A phenylalanine held out on a loop is the most distinctive feature of the surface this binder was placed against. The surface belongs to the antitermination protein NusG from a Bacteroidota bacterium; NusG proteins bind RNA polymerase and influence how it elongates transcripts. All structures and outcomes below were computed by a prediction model, and no experiment has tested them.

Target sequence: MEKEKKWFAVYTAPKAEKKVSIRLEQQGIDHYLPVQKRLKQWSDRKKWVEEPLFRSYLFVHISEAHYYPVLNTHGVVKFISFGGTAASIPDFQIETIRRLLMESTDIEITMEDFTPGTPVEVIAGPLMGTLGELISFRGEKRIAVKIHTLDTSVLINIPEQFVAPLKDERKLALLDSLRTPKFVGRTRELG

Starting binder, 65 residues: QEEEDIDPGDFLFFFILFLITLLFISGGEISEEEREEIERLFRAYERGNPREFFFLYQEFLRRRQ

This is the structural model for those sequences.
Amino acid sequence: MEKEKKWFAVYTAPKAEKKVSIRLEQQGIDHYLPVQKRLKQWSDRKKWVEEPLFRSYLFVHISEAHYYPVLNTHGVVKFISFGGTAASIPDFQIETIRRLLMESTDIEITMEDFTPGTPVEVIAGPLMGTLGELISFRGEKRIAVKIHTLDTSVLINIPEQFVAPLKDERKLALLDSLRTPKFVGRTRELG
Amino acid sequence: QEEEDIDPGDFLFFFILFLITLLFISGGEISEEEREEIERLFRAYERGNPREFFFLYQEFLRRRQ
């Protein structure tokens, strides 16, 4: 093994993500297509569907030797690049995505305003220690993590049994004081 | 006069990765320097400056490896 593998993102043709994943697997090329199960509600039934977390994107873990084999895979359009160089992604970021998907069926980024919800803490699972607000958004309960400087929220579905009302005055003050982005994650680890 | 434009979808994709990473920064305290770093990233995104954002983002990630 002469070259270190790195993670890169590739853009695929629309709705080709799963097909590209299969084609990469057949070539023995390490890759990761993050998917989430969503319970879709139709007028008279519910159905579980697996959908890519990022439509038209997946990750490959490759050395230079596999650059062209990946690019030439049917359904792959391009590597995601800045300045003509493919943008590498650190391992810990891939692991962060894996952790979120273990707990959540949905992640959504929104700039919409919503009614402030009950302050909560995640008390179980990979996201334990996360502070946020439990809200109802389009008929689904979600944890909103507000990022003050952009009035932007990351919405995460998480089982209600993994969440408890936040009553700690210090943690409430931290949640209320988010004038800049910060995460009051696993604060119990420090205490 | 053809410019090399960053695809807006790719830019949004990396911004979402940045937000996900912020969820997992532990420790509870953000130094003034870290706060300013994060604010520069948000401002680069607000201005629609993908090259500045990506440069700052790579530095952000490197410091936390």

The phenylalanine is the target's Phe82. Around it lay target Ile80, Ala87 and Pro90, with Lys78 at one edge and the helix carrying Gln93, Thr96, Arg99 and Leu100 at the other. The binder's first helix ran across this surface, with Phe13 and Leu17 among its greasy contacts, while Asp7 and Asp10 formed salt bridges with target Lys78. Its third helix placed Phe54 on target Phe82 and Tyr57 beside target Gln93. This was the first working design.

Trial 1 combined Asp7→Thr + Phe24→Val + Ile30→Leu + Phe42→Ile. Predicted affinity was essentially unchanged, so the working design stayed as it was. Thr7 lost the salt bridge with target Lys78, and Val24 kept target Thr96 but let go of Arg99, Leu100 and Leu127. In partial exchange, Leu30 reached target Leu174. The losses and gains may have offset each other, though the group cannot show which mattered.

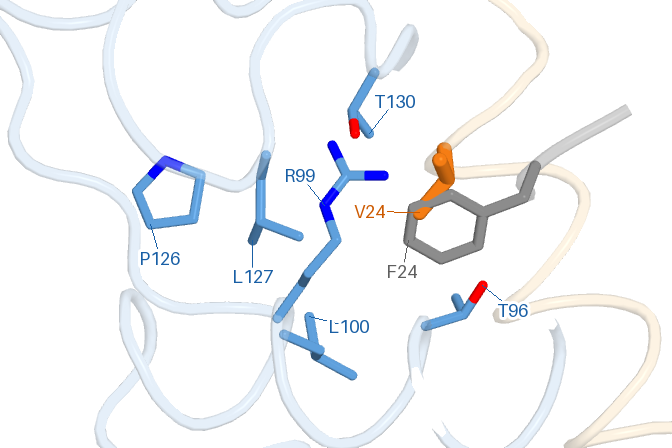
Close-up of Phe24→Val, with the old side chain gray, the new one orange, and target residues Thr96, Arg99, Leu100, Pro126, Leu127 and Thr130 blue. Dashes in these pictures mark polar contacts in a single prediction; only those that persist from model to model count as bonds in the text.

Trial 2 tested Phe54→Asp + Arg64→Glu + Gln65→Tyr. The set was predicted to diminish binding and was dropped. Phe54 had rested on target Phe82 and Ala87, Gln65 had lain against target Phe92, and Arg64 had only brushed that same ring. The variant could not be placed reliably, so its new contacts are unknown. A charged aspartate is a poor substitute for an aromatic ring on a greasy patch, which may be part of the reason.

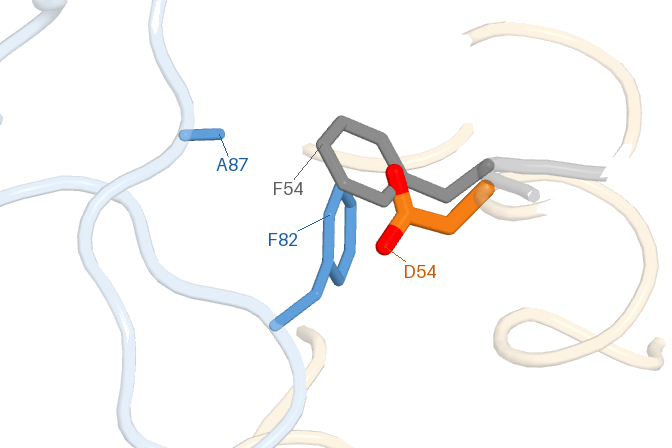
Close-up of Phe54→Asp, the variant laid onto the earlier pose, with target Phe82 and Ala87.

Trial 3 made one substitution, Phe24→Val, near the end of the first helix. It was computed to be favorable and entered the working design. Val24 held target Thr96 and Arg99 but gave up Leu100 and Leu127. The binder shifted: Tyr57 now packed against target Gln93, and the side chain of Gln58 hydrogen-bonded to the backbone of target Ser88. The smaller side chain may have allowed that better fit elsewhere.

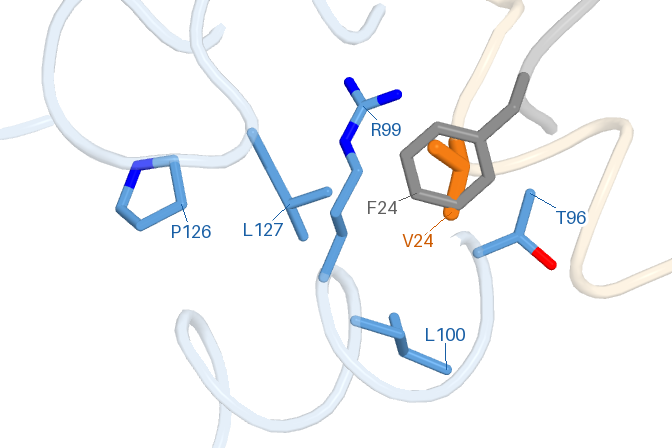
Close-up of Phe24→Val, with target Thr96, Arg99, Leu100, Pro126 and Leu127.

Trial 4 joined Glu3→Asp + Asp7→Thr + Phe11→Tyr. It underperformed the working design in silico and was not kept. Residues 3 and 11 had no steady target contact before or after. Thr7, however, only grazed target Lys78, where Asp7 had made a salt bridge; threonine carries no charge, a likely contributor to the decline. Phe14 also left target Phe82, and the contacts gained by Tyr57 and Gln58 in the previous trial disappeared.

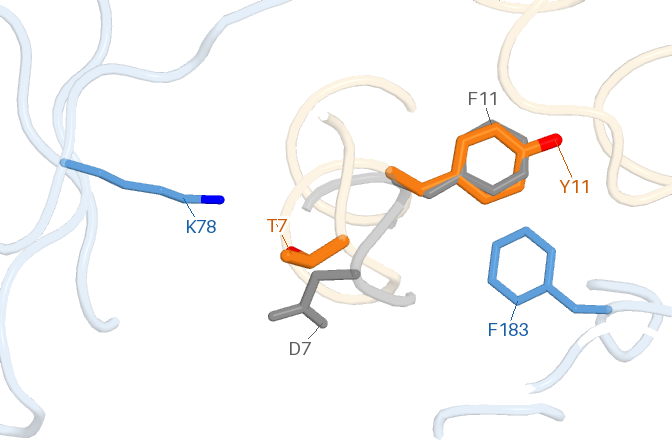
Close-up of Asp7→Thr and Phe11→Tyr, the old binder laid onto the new pose, with target Lys78 and Phe183.

Trial 5 was Phe54→Tyr alone, on the third helix. Predicted affinity held level, and Phe54 remained in the working design. Tyr54 stayed on target Phe82 and also touched Ala87. Both side chains offer an aromatic ring to this patch, which probably explains why the exchange made so little difference.

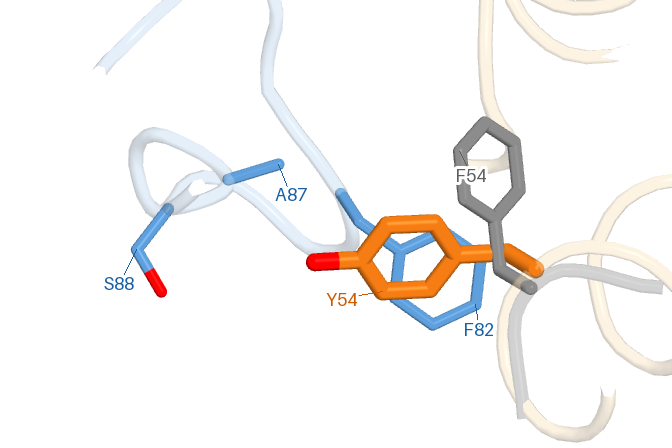
Close-up of Phe54→Tyr, the old binder laid onto the new pose, with target Phe82, Ala87 and Ser88.

Trial 6 changed Gly27→Glu in the loop after the first helix. Predicted affinity fell, and the glycine was retained. Gly27 had lightly touched target Gly129, Thr130 and Leu131; Glu27 instead made only slight contact with target Arg99, despite their opposite charges. Leu19 gained target Val154, but Gln58 lost its hydrogen bond to the backbone of Ser88. That loss may have contributed.

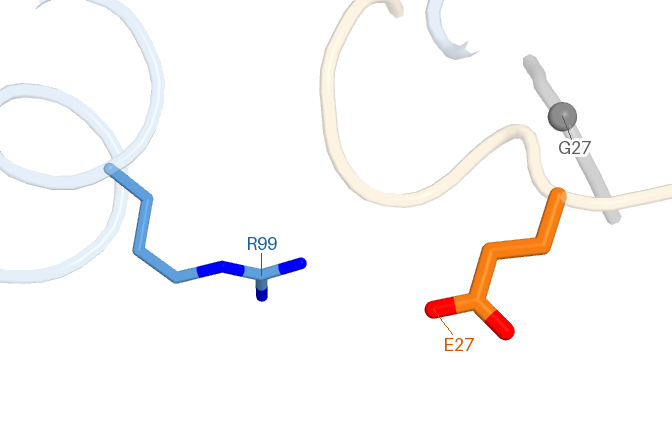
Close-up of Gly27→Glu, the old binder laid onto the new pose, with target Arg99.

Trial 7 brought together Asp10→Trp + Glu46→Ala + Pro50→Val + Gln65→Tyr. Predicted affinity fell sharply, and all four were discarded. Asp10 had formed a salt bridge with target Lys78, hydrogen-bonded to Tyr57 of the target and packed on Ile80. Gln65 had covered target Phe92, while residues 46 and 50 were marginal. No dependable placement emerged for the variant. Tryptophan cannot supply aspartate's negative charge, so losing the partner for Lys78 is a plausible cause, though not an isolated one.

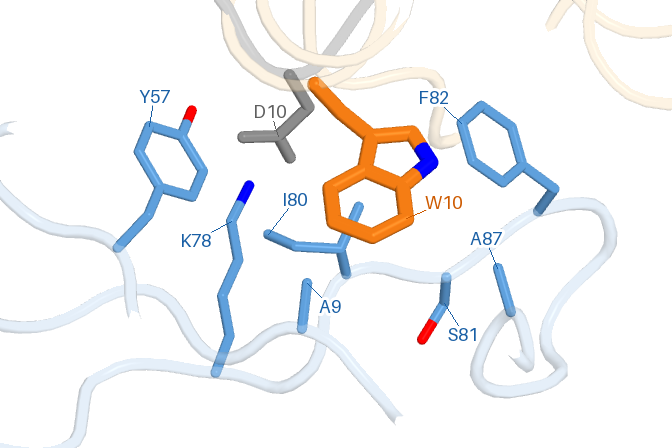
Close-up of Asp10→Trp, the variant laid onto the earlier pose, with target Ala9, Tyr57, Lys78, Ile80, Ser81, Phe82 and Ala87.

Trial 8 introduced Leu17→Arg + Gln58→Glu + Gln65→Glu. It was computed to be strongly unfavorable, leaving the working design untouched. Leu17 had sat among target Phe54, Phe59 and Gln93, Gln58 had bonded to the backbone of Ser88, and Gln65 had lain on Phe92. The altered binder had no trustworthy position on the target. Placing a charged arginine where leucine met two aromatic rings probably hurt, but the two new glutamates cannot be excluded.

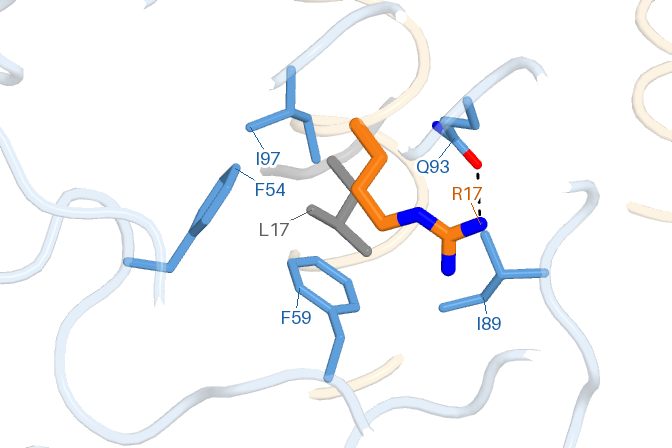
Close-up of Leu17→Arg, with target Phe54, Phe59, Ile89, Gln93 and Ile97.

Trial 9 paired Phe54→Tyr with two others: Ile6→Met + Glu39→Arg + Phe54→Tyr. The trio outperformed the working design in silico and replaced it. Met6 stayed on target Phe82, Tyr54 covered Phe82 and Ala87, and Arg39 touched nothing steadily. After a shift, Arg51 and Phe55 also reached Phe82, while Phe14 left it and Asp10 lost its hydrogen bond to target Tyr57. Phe54→Tyr had been neutral alone, so the gain may lie with its companions or with the combination.

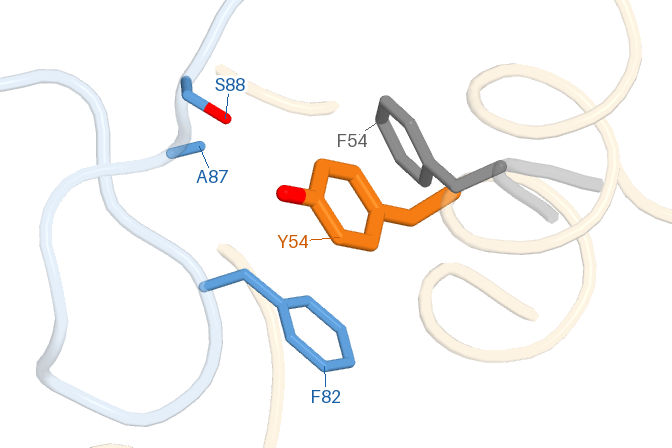
Close-up of Phe54→Tyr, with target Phe82, Ala87 and Ser88.

Trial 10 altered four hydrophobic residues: Phe13→Leu + Leu17→Val + Leu23→Ile + Ile38→Met. It was predicted to diminish binding severely and was rejected. Phe13 had packed among target Ala9, Phe54, Tyr57 and Phe59; Leu17 had contacted Phe54 and Gln93; Leu23 had filled a space by Ile107, Leu127 and Ile156. Residue 38 had no steady contact. The new pose was too uncertain to read. All the replacements were still greasy, so poorer shape matching is a possible reason.

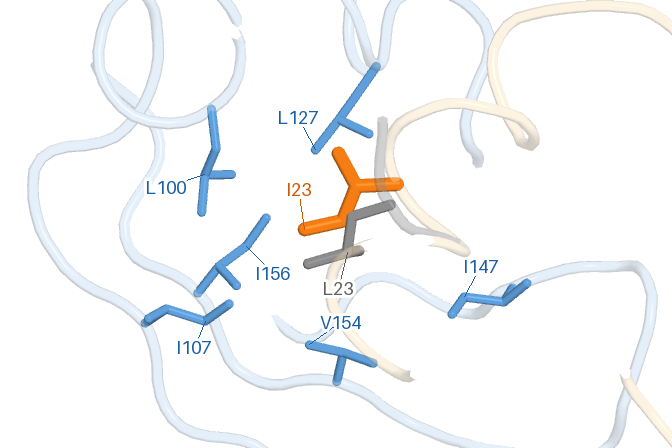
Close-up of Leu23→Ile, the variant laid onto the earlier pose, with target Leu100, Ile107, Leu127, Ile147, Val154 and Ile156.

Trial 11 combined Ile16→Val + Arg39→Leu + Phe42→Ile + Tyr57→Phe. Predicted affinity declined, and none was carried forward. Val16 packed on target Phe54 and Ile109, Leu39 gained Ser177, and Ile42 gained Leu178. Against those additions, Phe57 merely grazed target Gln93, which Tyr57 had both packed against and hydrogen-bonded. Phenylalanine lacks the hydroxyl needed for that bond, a likely part of the loss. Leu61 also moved off Gln93.

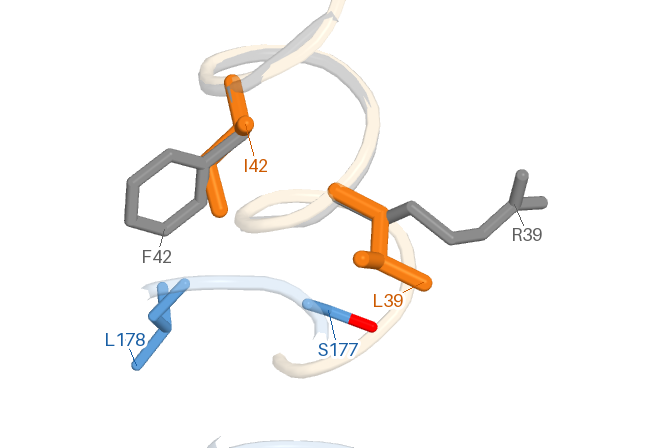
Close-up of Arg39→Leu and Phe42→Ile, the old binder laid onto the new pose, with target Ser177 and Leu178.

Trial 12 isolated Phe42→Ile on the second helix. It was computed to be neutral, and Phe42 was kept. The phenylalanine had no steady target contact; Ile42 touched target Gly129, and a shift brought Ser26 against Pro126. These modest additions brought no predicted benefit, perhaps because both lie at the margin of the interface.

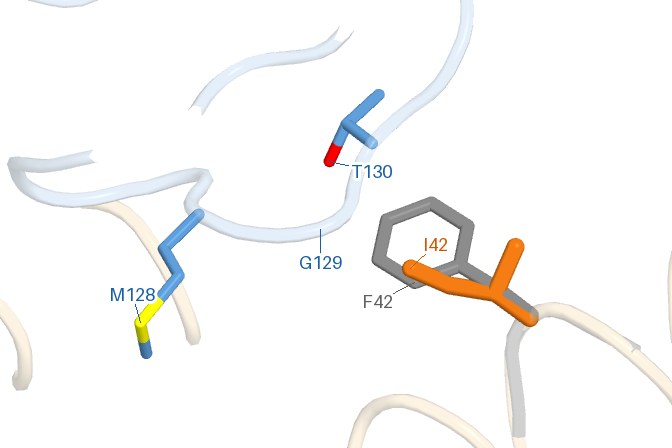
Close-up of Phe42→Ile, the old binder laid onto the new pose, with target Met128, Gly129 and Thr130.

Trial 13 assembled Asp7→Ala + Tyr54→His + Tyr57→Leu + Leu61→His. The set underperformed in silico, so the working design remained. Ala7 lost the salt bridge with target Lys78. His54 kept Phe82 and Ala87 and added a side-chain hydrogen bond to the backbone of Ser88; His61 kept Pro90 and Gln93 and added Phe92. Leu57 packed on Pro90 and Gln93 but could not hydrogen-bond to the latter through its side chain. Lost polar pairings may have outweighed the new contacts.

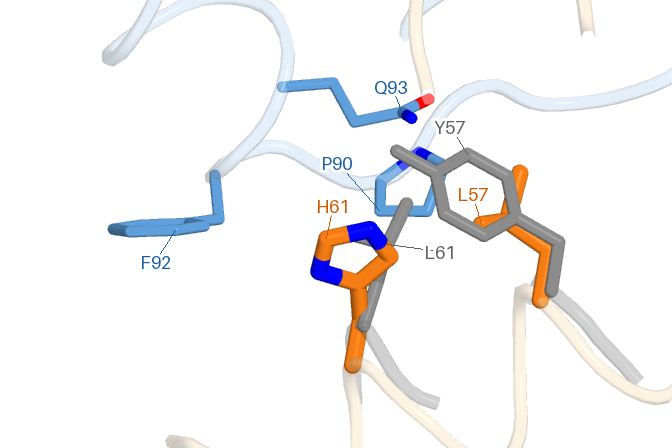
Close-up of Tyr57→Leu and Leu61→His, the old binder laid onto the new pose, with target Pro90, Phe92 and Gln93.

Trial 14 tried Asp5→Glu + Phe15→Leu + Leu19→Ala. Predicted affinity dropped heavily, and the set was abandoned. Yet Glu5 packed on target Phe82 and formed a backbone-to-backbone hydrogen bond with Gly83, Leu15 reached Leu150, and Ala19 reached Ile147. Elsewhere, Val24 left Leu100, Phe55 left Phe82, and Tyr57 stopped packing on Gln93. These mixed changes do not explain so large a decline.

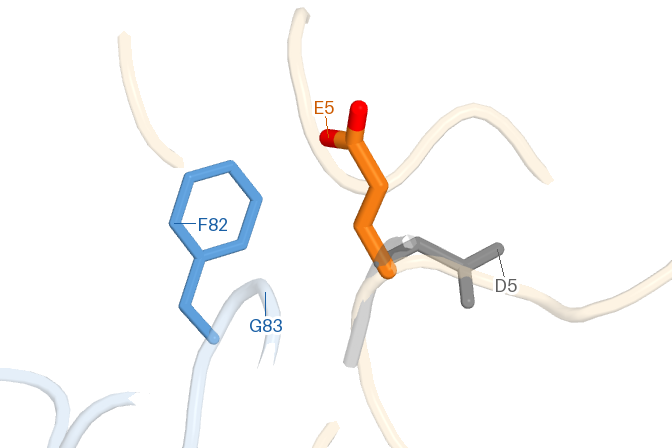
Close-up of Asp5→Glu, the old binder laid onto the new pose, with target Phe82 and Gly83.

Trial 15 grouped Asp5→Asn + Leu19→Ile + Glu29→Asn + Leu61→Val. It was computed to be unfavorable and was not adopted. Asn5 packed on target Phe82 and Gly83 and formed a backbone-to-backbone bond with Gly83. Ile19 gained Ile147 and Val154, whereas residue 29 stayed clear of the target. Val61 kept Pro90 and touched Phe92 but lost Gln93, and Tyr57 also stopped packing there. Valine's smaller size may have loosened this corner.

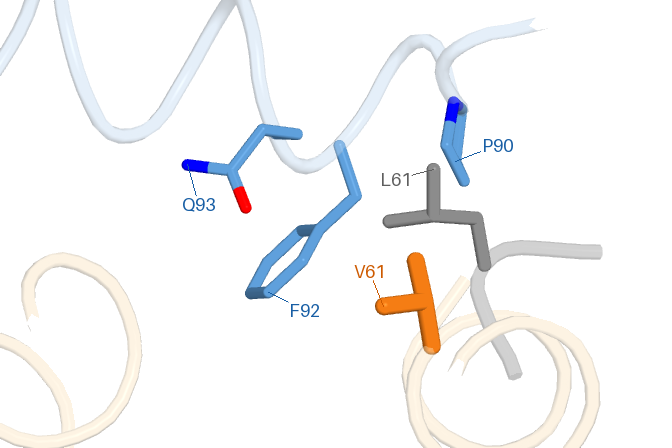
Close-up of Leu61→Val, with target Pro90, Phe92 and Gln93.

Trial 16 placed three small polar residues at the interface: Val24→Asn + Tyr54→Asn + Tyr57→Ser. They were predicted to diminish binding greatly and were refused. Asn24 retained only target Thr96, Asn54 kept Phe82 but not Ala87, and Ser57 lost all steady contact, including the hydrogen bond with Gln93. Gln58 also released the backbone of Ser88. Losing two aromatic rings and a hydrophobic valine probably stripped away useful packing.

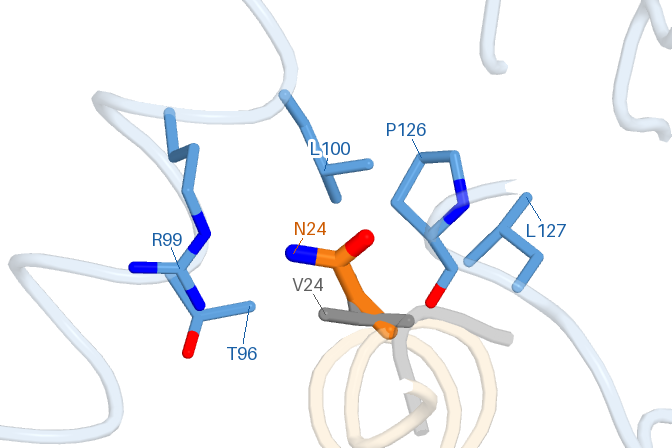
Close-up of Val24→Asn, the old binder laid onto the new pose, with target Thr96, Arg99, Leu100, Pro126 and Leu127.

Trial 17 tested Asp10→Ala + Leu23→Phe + Ile25→Glu + Arg35→Pro. Predicted affinity plunged, and the working design was unchanged. Ala10 lost the salt bridge with target Lys78 and only skimmed Ile80. Phe23 exchanged Ile107, Leu127 and Ile156 for Leu100, and Glu25 barely met Phe92, where Ile25 had packed. Residue 35 touched nothing steadily in either form. Removing the charge opposite Lys78 is one likely cost among several.

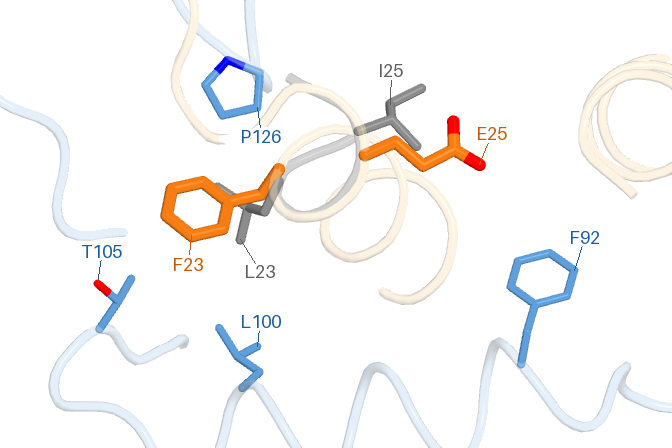
Close-up of Leu23→Phe and Ile25→Glu, the old binder laid onto the new pose, with target Phe92, Leu100, Thr105 and Pro126.

Trial 18 united Asp5→Leu + Gly27→Glu + Gln58→Arg + Arg64→Leu. The set was predicted to boost binding, and all four joined the working design. Leu5 packed on target Phe82 and made a backbone-to-backbone hydrogen bond with Gly83. Arg58 kept the side-chain bond to the backbone of Ser88 and added another to Ser88 itself, while Leu64 stayed on Phe92. Glu27 packed on Pro126 but sat near Glu103, a like charge. Leu12, Phe14 and Tyr54 gained contacts as well. Greasy Leu5 suits Phe82 better than a charged aspartate would, a plausible but unisolated contribution.

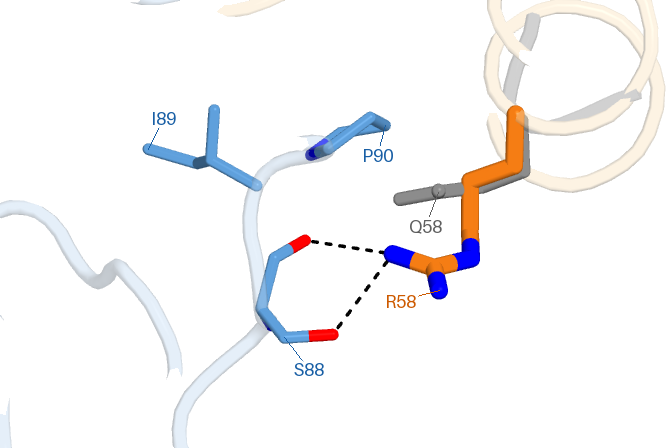
Close-up of Gln58→Arg, the old binder laid onto the new pose, with target Ser88, Ile89 and Pro90.

This was the best design overall, with predicted affinity far above that of the starting binder. It carried Asp5→Leu + Ile6→Met + Phe24→Val + Gly27→Glu + Glu39→Arg + Phe54→Tyr + Gln58→Arg + Arg64→Leu.

Final binder: QEEELMDPGDFLFFFILFLITLLVISEGEISEEEREEIRRLFRAYERGNPREFYFLYREFLRRLQ

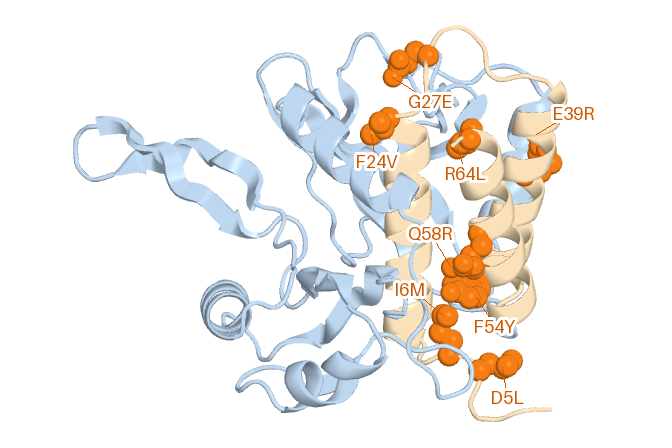
The complete final complex, with the target pale blue, the binder pale orange, and side chains changed from the start shown as orange spheres.

What this target wants, according to the predictions, is a greasy first helix with acids at one end and an aromatic, hydrogen-bonding third helix. Binder positions 13, 17 and 23 favored their original Phe, Leu and Leu among the target's hydrophobic residues; every set that changed them did much worse, though no position was tested alone. At position 24, valine was favored over phenylalanine in a direct comparison, while asparagine appeared only in a losing set.

Near target Lys78, the predictions favored keeping aspartate at positions 7 and 10. Replacing Asp10 always accompanied a large decline; losing Asp7 accompanied two declines and one neutral result, always with other substitutions. Against target Phe82, position 54 favored an aromatic ring, with phenylalanine and tyrosine equivalent when exchanged alone. Leucine at position 5 and methionine at position 6 also belonged to improved designs, without separate proof of their value.

Tyrosine was favored at position 57, where it could both pack against and hydrogen-bond with target Gln93; phenylalanine, leucine and serine all came in losing sets. Position 58 favored a side chain able to hydrogen-bond at target Ser88, as glutamine and arginine did. Leucine was favored at position 61, beside Pro90 and Gln93, and was also present at 64 in the best design, against Phe92.

The predictions advise against placing charge in the greasy center or removing the acids opposite Lys78. Position 27 calls for caution: glutamate was unfavorable alone yet present in the best design, so its partners may have compensated for it. More contacts were not a reliable guide either, since several losing sets gained them.